# Antibody replacements against a Tissierella PadR-family regulator

The target is a PadR-family transcriptional regulator from Tissierella.

Target sequence: MISSQLLKGVLDSCILKIVSCKETYGYLIVQELNDLGLEIQEGTVYPILLRLEKKGFLKSERRTSDIGPVRKYLSITDEGLKEIERFKDEWSILENIVDKIMDIEV

Starting antibody Fv, numbered sequentially along each chain: VH: QVQLVQSGAEVKKPGASVKVSCKGSGYTFTSYPIHWVRQAPGQRLEWIGEIQPATRSTKYNQKFKGRVTLTVDISASTAYMELSSLRSEDTAVYYCARLYVRIGQRESIWGQGTLVTVSS VL: DVVMTQSPLSLPVTPGEPASISCRSSQSLVNRFGDMILNWYLQKPGQSPQLLIYGADIRASGVPDRFSGSGSGTDFTLKISRVEAEDVGVYYCMQERHEPPTFGQGTKVEIK

In silico complex, binder last:
């Protein structure tokens, strides 16, 4: 199990990457994350999606069926794609530093 | 192509156990949960549980109250369902499935089913 | 457990005519995002079930456009605009909003 503190800065970018692969909606995002073993609740993902849209990394479109409530579809923006690449670089650097520290012998 | 292939039909006496296998092929086995669903003759489909192969995390329908155990053998890409303390009411076809859709896959995948008959 | 109630349970049809199946849940199937967590499956004679509709109204891969889903909250409908011979079988609604996931009784569609 991964602590919520460790996930805090990472999960936003994981969600961005998932949305970048194909236009999708909240249910599918949560299912994808949980299939990977993250054990994430809707209540955690929902505010992240709102934040990512506010930052301009995602955009949304509500699509209407003839009957019933509309579904909110999410897609990646150009700024979101740039953020994914920025995060990939940052993660690679962090991973290497952490691995070196964890390998220190006394 | 993605397939789930199950073990063959079984006949059991009340009180015995049965273990059904489900071998996945054509996809990365650890990337998708395996669900188990059964269908007694003339009855509705009934969800038994699920297992996440990568973590071995399980969820069970409370109706089965510790009689069911889901396991995986990742090296064999095979999931197993074991149902113990069998009763005649457990006579059913048992399915394994990738039950729900995902972003890159908008279909379900089901095994062919395994008939388990419980009779004296 | 969430009870799923289908109507009718038996639906004899003439090829080329429309068919409509109702599904009602004992609890709302809306998630926090506003999505409807309801699926429809078809089990053709001698086959395993197959997904037709997810999210209440989205056709699964390869499903013909004569199949459509609608509804919200607790009340859902599957429609076949023009029934074909290969559409015979038992149709199930299923909710996955609440644990455990539960299925309806099934609606047997057959040619009269």
């Amino acid at each position: 199990m991964i602590s919520s503190q460790l996930l805090k800065g990472v999960l936003d970018s994981c969600i961005l990457k998932i949305v970048s692969c194909k236009e999708t909606y909240g249910y599918l995002i949560v299912q994808e994350l949980n299939d990977l073993g993250l054990e994430i609740q809707e209540g955690t993902v929902y505010p992240i999606l709102l934040r990512l849209e506010k930052k301009g990394f995602l955009k949304s479109e509500r699509r209407t069926s003839d009957i019933g409530p509309v579904r909110k579809y999410l897609s990646i923006t150009d700024e979101g794609l740039k953020e994914i690449e920025r995060f990939k670089d940052e993660w690679s650097i962090l991973e290497n530093i952490v691995d070196k520290i964890m390998d220190i012998e006394v | 192509q993605v397939q789930l292939v199950q073990s063959g039909a079984e006949v059991k006496k009340p009180g015995a156990s049965v273990k059904v296998s489900c071998k996945g092929s054509g996809y990365t086995f650890t990337s998708y949960p395996i669900h188990w669903v059964r269908q007694a003759p003339g009855q509705r489909l009934e969800w038994i549980g699920e297992i996440q192969p990568a973590t071995r995390s399980t969820k069970y329908n409370q109706k089965f109250k510790g009689r069911v155990t889901l396991t995986v053998d990742i090296s064999a890409s095979t999931a197993y369902m074991e149902l113990s303390s069998l009763r005649s009411e457990d006579t059913a076809v048992y399915y394994c499935a990738r039950l729900y859709v995902r972003i890159g896959q908008r279909e379900s995948i089901w095994g062919q089913g395994t008939l388990v008959t419980v009779s004296s | 457990d969430v009870v799923m109630t289908q109507s009718p349970l038996s639906l004899p049809v003439t090829p080329g005519e429309p068919a409509s199946i109702s599904c009602r849940s004992s609890q709302s199937l809306v998630n926090r995002f506003g999505d409807m967590i309801l699926n429809w499956y078809l089990q053709k004679p001698g086959q395993s079930p197959q997904l037709l509709i997810y999210g209440a109204d989205i056709r699964a891969s390869g499903v013909p456009d004569r199949f459509s889903g609608s509804g919200s909250g607790t009340d859902f409908t599957l429609k076949i605009s023009r029934v074909e011979a290969e559409d015979v079988g038992v149709y199930y609604c299923m909710q996955e909003r609440h644990e455990p996931p539960t299925f309806g009784q099934g609606t047997k569609v057959e040619i009269k």

Every structure and outcome here is predicted by a model, and none comes from a binding measurement.

## Trial 1: light R32K and M36E

Both replacements lie in CDR-L1. Light R32 hydrogen-bonds through its backbone to target E42 and rests against G43 and Y46, while light M36 touches target P69.

The modelled interface improves, and this design becomes the reference. Light K32 only grazes the arginine's partners, light E36 still meets P69, and heavy R102 gains contact with target L36. These contacts do not readily explain the gain, and neither replacement can be credited alone.

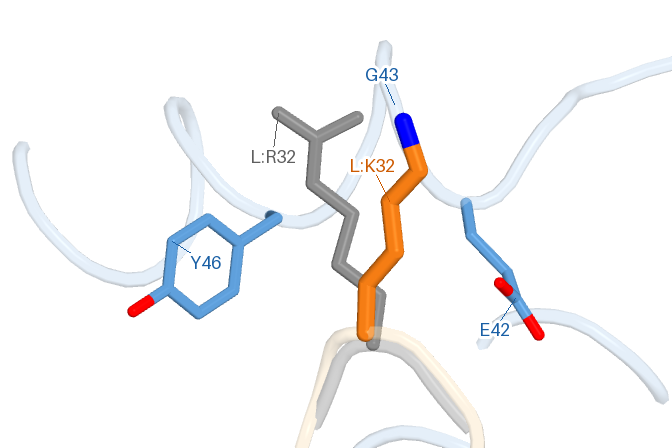
Light R32K beside target E42, G43 and Y46, with the old side chain gray, the new one orange and target residues blue. In every panel, a dashed line is a polar contact in that particular model; the text goes by what most predictions agree on, which may be fewer bonds.

## Trial 2: heavy G104L

Heavy G104, in CDR-H3, makes a backbone hydrogen bond to target E32.

With leucine here, predicted affinity rises, and the replacement joins the reference. Heavy L104 gives up that bond and lies against target K22, while heavy R102 gains a salt bridge to E32. Heavy Y100 takes over from V101 against target Q31. The leucine probably helps by covering the hydrocarbon stretch of the lysine, though the loop's rearranged contacts may also contribute.

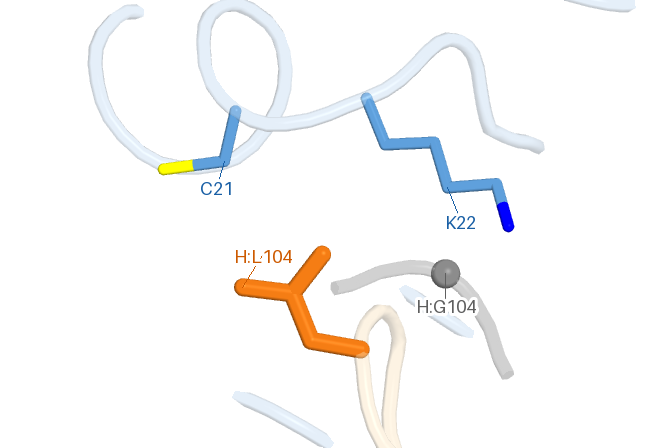
Heavy G104L near target C21 and K22, with the old binder laid onto the new pose.

## Trial 3: light N31D and I58V

Light N31, in CDR-L1, brushes target Y27 and E42. Light I58, in CDR-L2, sits against target Y25 and R71.

The result is a poorer predicted binder, so the reference stands. Light D31 brings a negative charge close to target E42, and the shorter V58 loses target Y25 and only skims R71 and Y73. Charge repulsion, looser packing or both could be responsible.

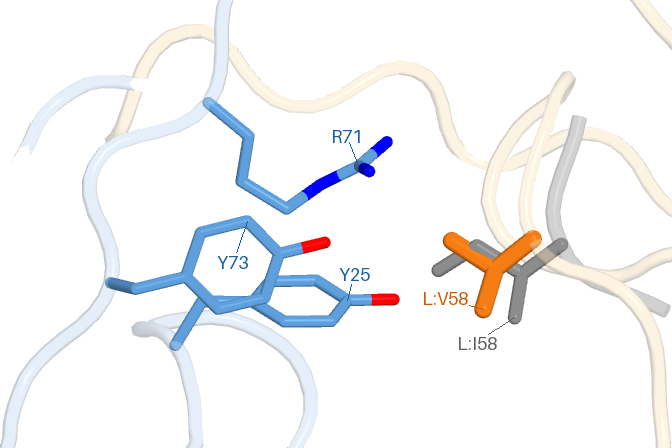
Light I58V with target Y25, R71 and Y73.

## Trial 4: heavy S57N

Heavy S57, in CDR-H2, forms a hydrogen bond with target E39.

Predicted affinity is essentially unchanged, and serine stays. Asparagine bonds to the same glutamate, which suggests that either small polar side chain can serve here.

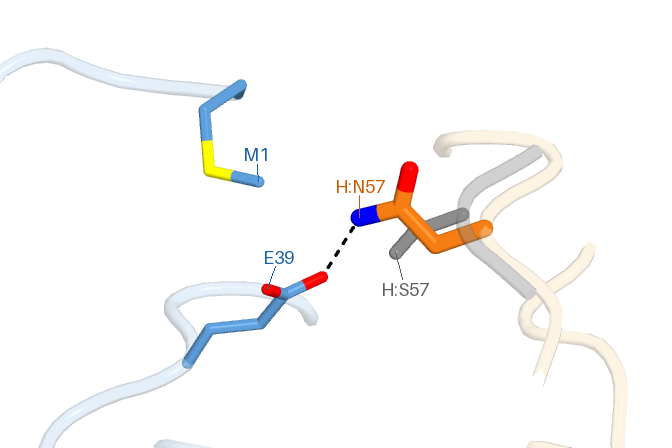
Heavy S57N with target M1 and E39.

## Trial 5: heavy P33A, Y100H and S108T

Heavy P33, in CDR-H1, rests on target D35. In CDR-H3, heavy Y100 lies against target Q31, and heavy S108 has no consistent partner.

The modelled interface comes out about level with the reference, which is retained. Heavy H100 hydrogen-bonds to target Q31 and D35, but heavy A33 hardly reaches D35 and T108 remains unengaged. Light R97 also loses its salt bridge to target E42. The new bonds may simply offset the losses.

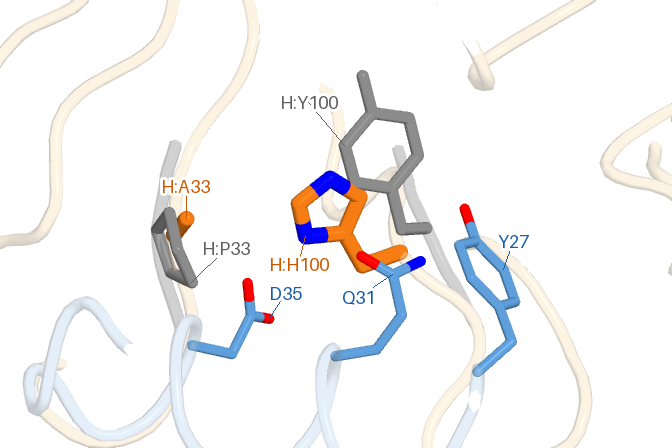
Heavy Y100H and P33A with target Y27, Q31 and D35.

## Trial 6: light D35E and E96D

Light D35, in CDR-L1, contacts target Y25 and Y27 and hydrogen-bonds to the Y27 backbone. Light E96, in CDR-L3, both touches and hydrogen-bonds to target Y27.

Exchanging the acids leaves predicted affinity about where it was, and neither replacement is kept. The longer light E35 bonds to the backbone of target G26 and Y27, while the shorter light D96 keeps its bond but loses its packing. Carboxylates of either length seem able to supply the polar contacts.

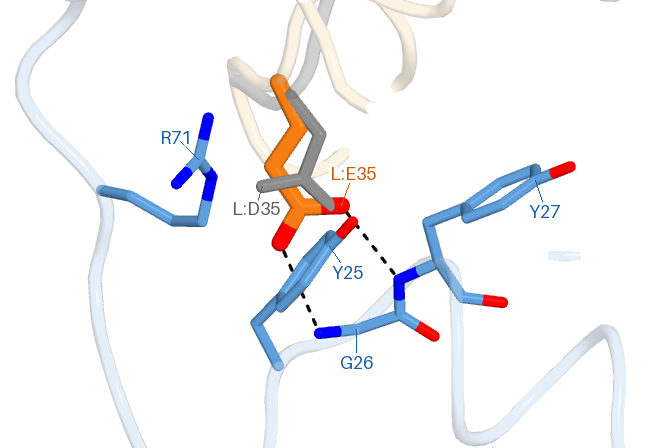
Light D35E with target Y25, G26, Y27 and R71.

## Trial 7: light N31S and R97M

Light N31 sits at the fringe of target Y27 and E42, and light R97, in CDR-L3, forms a salt bridge with that glutamate.

The modelled interface deteriorates, and the pair is dropped. Light S31 is as peripheral as the asparagine, M97 scarcely meets target E42, and light E96 loses its hydrogen bond to target Y27. Removing the positive charge is a plausible cause, although trial 5 loses the same bridge with no net cost.

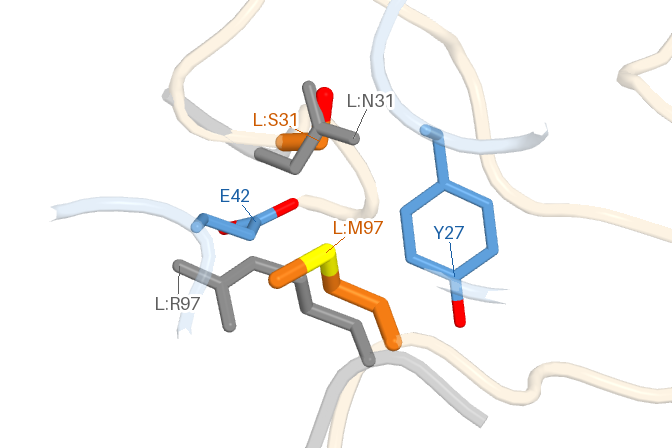
Light N31S and R97M with target Y27 and E42.

## Trial 8: heavy S31H and R102Y

Heavy S31, in CDR-H1, lightly contacts target D35 and L36. Heavy R102, in CDR-H3, lies along target E32 and D35 and forms salt bridges with both.

Predicted affinity falls sharply, leaving the reference in place. Heavy H31 remains marginal, and Y102 still covers the acids but cannot pair with their charges. The acids sit about a helical turn apart, where an arginine can span them, so the lost bridges are the likelier explanation, though the replacements are not separated.

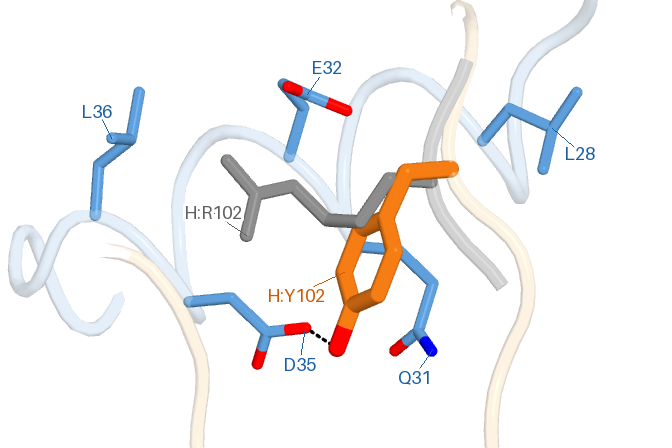
Heavy R102Y with target L28, Q31, E32, D35 and L36.

## Trial 9: light D57H

Light D57, in CDR-L2, touches target G68 and P69 and forms a salt bridge with R71.

Histidine gives a poorer predicted binder and is not adopted. It preserves the loop contacts but offers target R71 only a hydrogen bond, and light I58 loses its contact with that arginine. Light D35 and E36 now form bridges to R71, apparently without making up for the acid at position 57.

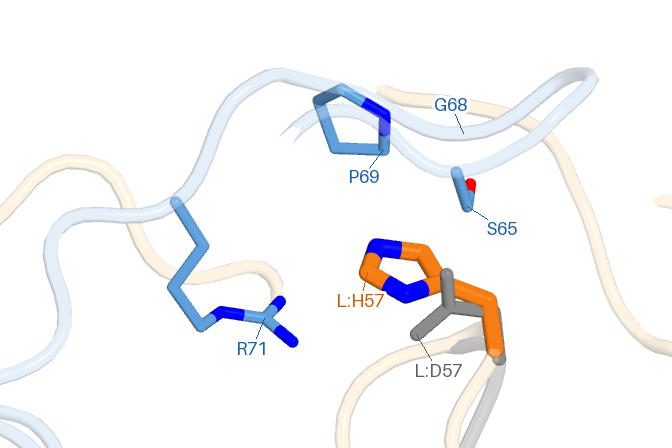
Light D57H with target S65, G68, P69 and R71.

## Trial 10: light I58Y

Tyrosine replaces light I58, whose branched side chain fits against target Y25 and R71.

The modelled interface deteriorates markedly, so isoleucine remains. Light Y58 keeps both partners and adds packing and a hydrogen bond with target Y73, so the contacts do not explain the loss. The ring may be awkward to accommodate, but that is conjecture.

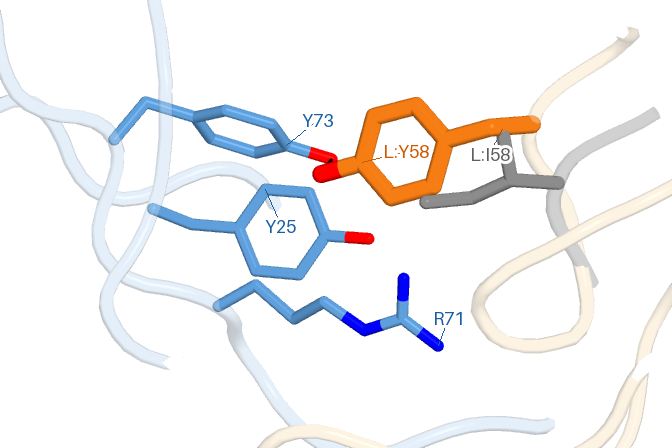
Light I58Y with target Y25, R71 and Y73.

## Trial 11: heavy S57R and light F33D

Heavy S57 hydrogen-bonds to target E39. Light F33, in CDR-L1, nestles among target G26, V30, E42, V45, Y46 and L49.

Predicted affinity falls, and both replacements are discarded. Heavy R57 gains a salt bridge to target E39, but light D33 retains only target Y46, and light K32 loses its backbone bond to target E42. An aspartate is ill suited to this largely hydrophobic pocket, and vacating it probably outweighs any benefit from the new bridge.

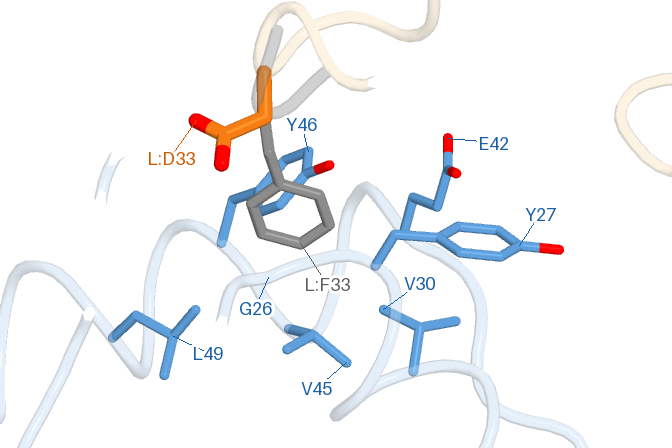
Light F33D with target G26, Y27, V30, E42, V45, Y46 and L49.

## Trial 12: heavy Q52M, light I37F and light R97N

Heavy Q52, in CDR-H2, bonds to the backbone of target D35 and touches G37. Light I37, in CDR-L1, leans on target Y27, and light R97 pairs with target E42.

This is a far poorer predicted binder, and the reference holds. The model cannot place the antibody reliably, so no new contacts can be read. Methionine lacks glutamine's amide, phenylalanine adds bulk and asparagine removes a charge; any of these could contribute.

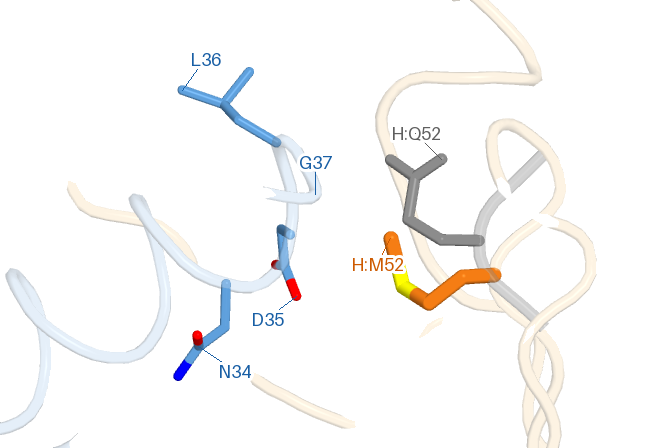
Heavy Q52M with target N34, D35, L36 and G37.

## Trial 13: heavy S31Y and I103F

Heavy S31 just reaches target D35 and L36. Heavy I103, in CDR-H3, sits against target I18, T24 and L28, with a backbone hydrogen bond to E32.

With these aromatic residues the modelled interface deteriorates, and neither is carried forward. Heavy Y31 stays peripheral. Heavy F103 reaches target C21 and K22 but loses L28 and the backbone bond, while heavy S57 and Y100 lose their contacts with target E39 and Q31. The larger ring may be displacing CDR-H3, though its effect is not isolated.

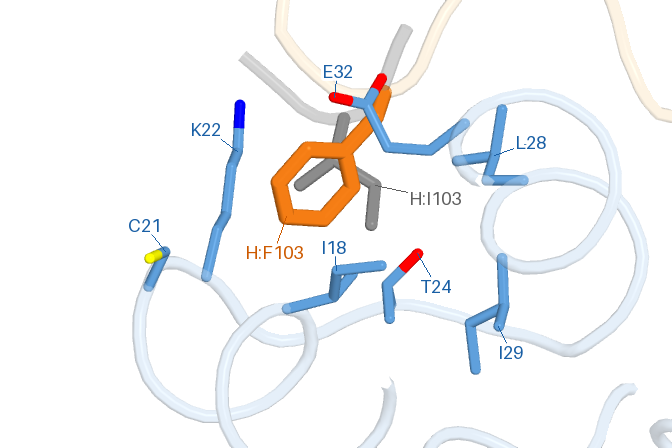
Heavy I103F with target I18, C21, K22, T24, L28, I29 and E32.

## Trial 14: light N31W, D35Y and G55V

Light N31 skims target Y27 and E42, and light D35 contacts target Y25 and Y27, bonding to the latter's backbone. Light G55, in CDR-L2, hydrogen-bonds through its own backbone to target R71.

Predicted affinity falls steeply, and the variant is set aside. Its position on the target is too uncertain to interpret. All three replacements enlarge residues near the target, so crowding is a reasonable guess.

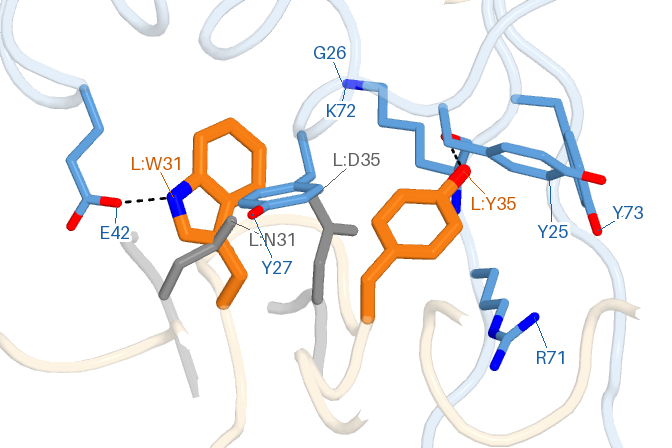
Light D35Y and N31W with target Y25, G26, Y27, E42 and R71 among the surrounding residues.

## Trial 15: heavy P33K, heavy A54L and light K32M

Heavy P33 touches target D35, while heavy A54, in CDR-H2, makes no lasting contact. In the reference, light K32 meets target E42 and G43 and has a backbone hydrogen bond to E42.

The variant is a better predicted binder and becomes the reference. Heavy K33 adds a hydrogen bond from its backbone to target D35, with no salt bridge seen, and heavy L54 stays free of steady contact. Light M32 keeps the lysine's contacts and adds target Y46. Heavy Q52, T55 and R102 gain contacts around target L36 and G37. Methionine against an aromatic ring and a closer heavy-chain fit may both help, but their shares are unknown.

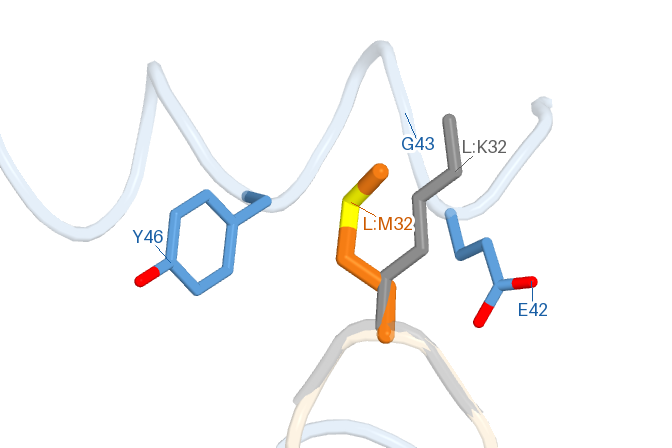
Light K32M with target E42, G43 and Y46.

## Trial 16: heavy I103Y and L104W

Heavy I103 contacts target I18, T24, L28 and E32, with its backbone bonded to E32. Heavy L104 covers target C21 and K22.

The modelled interface deteriorates, and the reference keeps its aliphatic pair. Heavy Y103 touches only target C21 and E32, without the backbone bond, and heavy W104 finds no stable partner. As in trial 13, this patch appears to accommodate branched side chains more easily than rings.

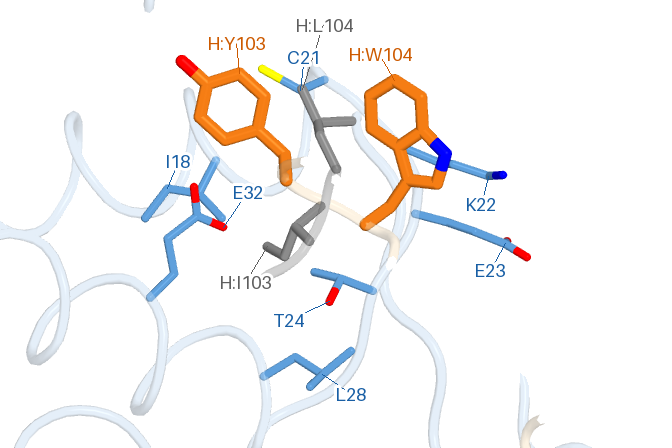
Heavy I103Y and L104W with target I18, C21, K22, E23, T24, L28 and E32.

## Trial 17: light F33K

Lysine replaces light F33 in the pocket lined by target G26, V30, E42, V45, Y46 and L49.

Predicted affinity falls, so phenylalanine is retained. Light K33 touches only target Y46, and light M32 and E96 lose their hydrogen bonds to target E42 and Y27, respectively. Together with trial 11, this suggests that the pocket disfavors a charge of either sign.

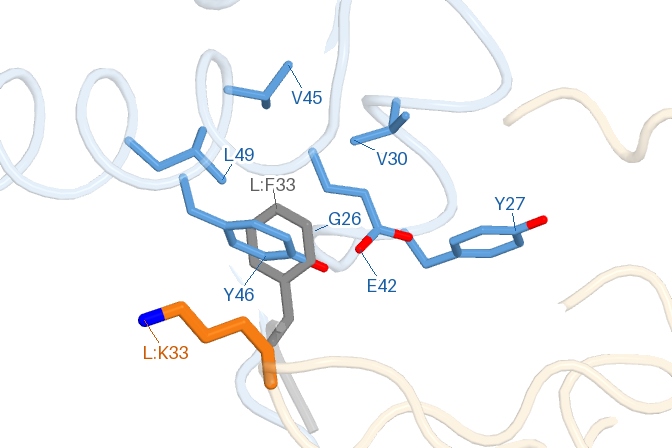
Light F33K with target G26, Y27, V30, E42, V45, Y46 and L49.

## The final design and what the predictions favor

The best design comes from trial 15 and is a far better predicted binder than the start, with a confidently modelled interface. It carries heavy P33K, A54L and G104L, and light R32M and M36E.

Final sequence: VH: QVQLVQSGAEVKKPGASVKVSCKGSGYTFTSYKIHWVRQAPGQRLEWIGEIQPLTRSTKYNQKFKGRVTLTVDISASTAYMELSSLRSEDTAVYYCARLYVRILQRESIWGQGTLVTVSS VL: DVVMTQSPLSLPVTPGEPASISCRSSQSLVNMFGDEILNWYLQKPGQSPQLLIYGADIRASGVPDRFSGSGSGTDFTLKISRVEAEDVGVYYCMQERHEPPTFGQGTKVEIK

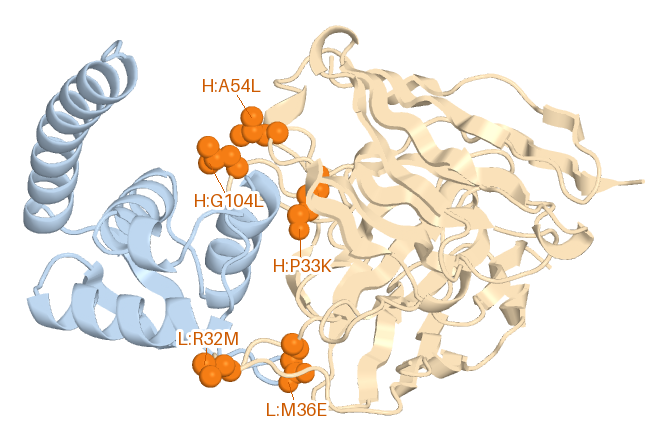
The final complex, with the target pale blue, the binder pale orange and side chains that differ from the start as orange spheres.

The predictions favor nonpolar side chains that match the target's shape: phenylalanine at light 33 in the pocket around target V30, V45, Y46 and L49, isoleucine at heavy 103 against target I18, T24 and L28, and isoleucine at light 58 against target Y25 and R71. Leucine at heavy 104, beside target C21 and K22, is the only replacement predicted to help on its own. Methionine at light 32 fits against target Y46, but is supported only as part of a group.

Around these, the predictions favor complementary charges: arginine at heavy 102 for target E32 and D35, aspartate at light 57 for target R71 and, less certainly, arginine at light 97 for target E42. Acids at light 35 and 96 supply hydrogen bonds around target Y27, heavy Q52 bonds to the backbone of target D35 and L36, and serine or asparagine at heavy 57 serves target E39.

The modelled results argue against a charge at light 33, aromatic rings at light 58 or heavy 102 to 104, removal of the charged partners above and, tentatively, an acid at light 31 beside target E42. Extra contacts alone do not ensure higher predicted affinity, as tyrosine at light 58 shows.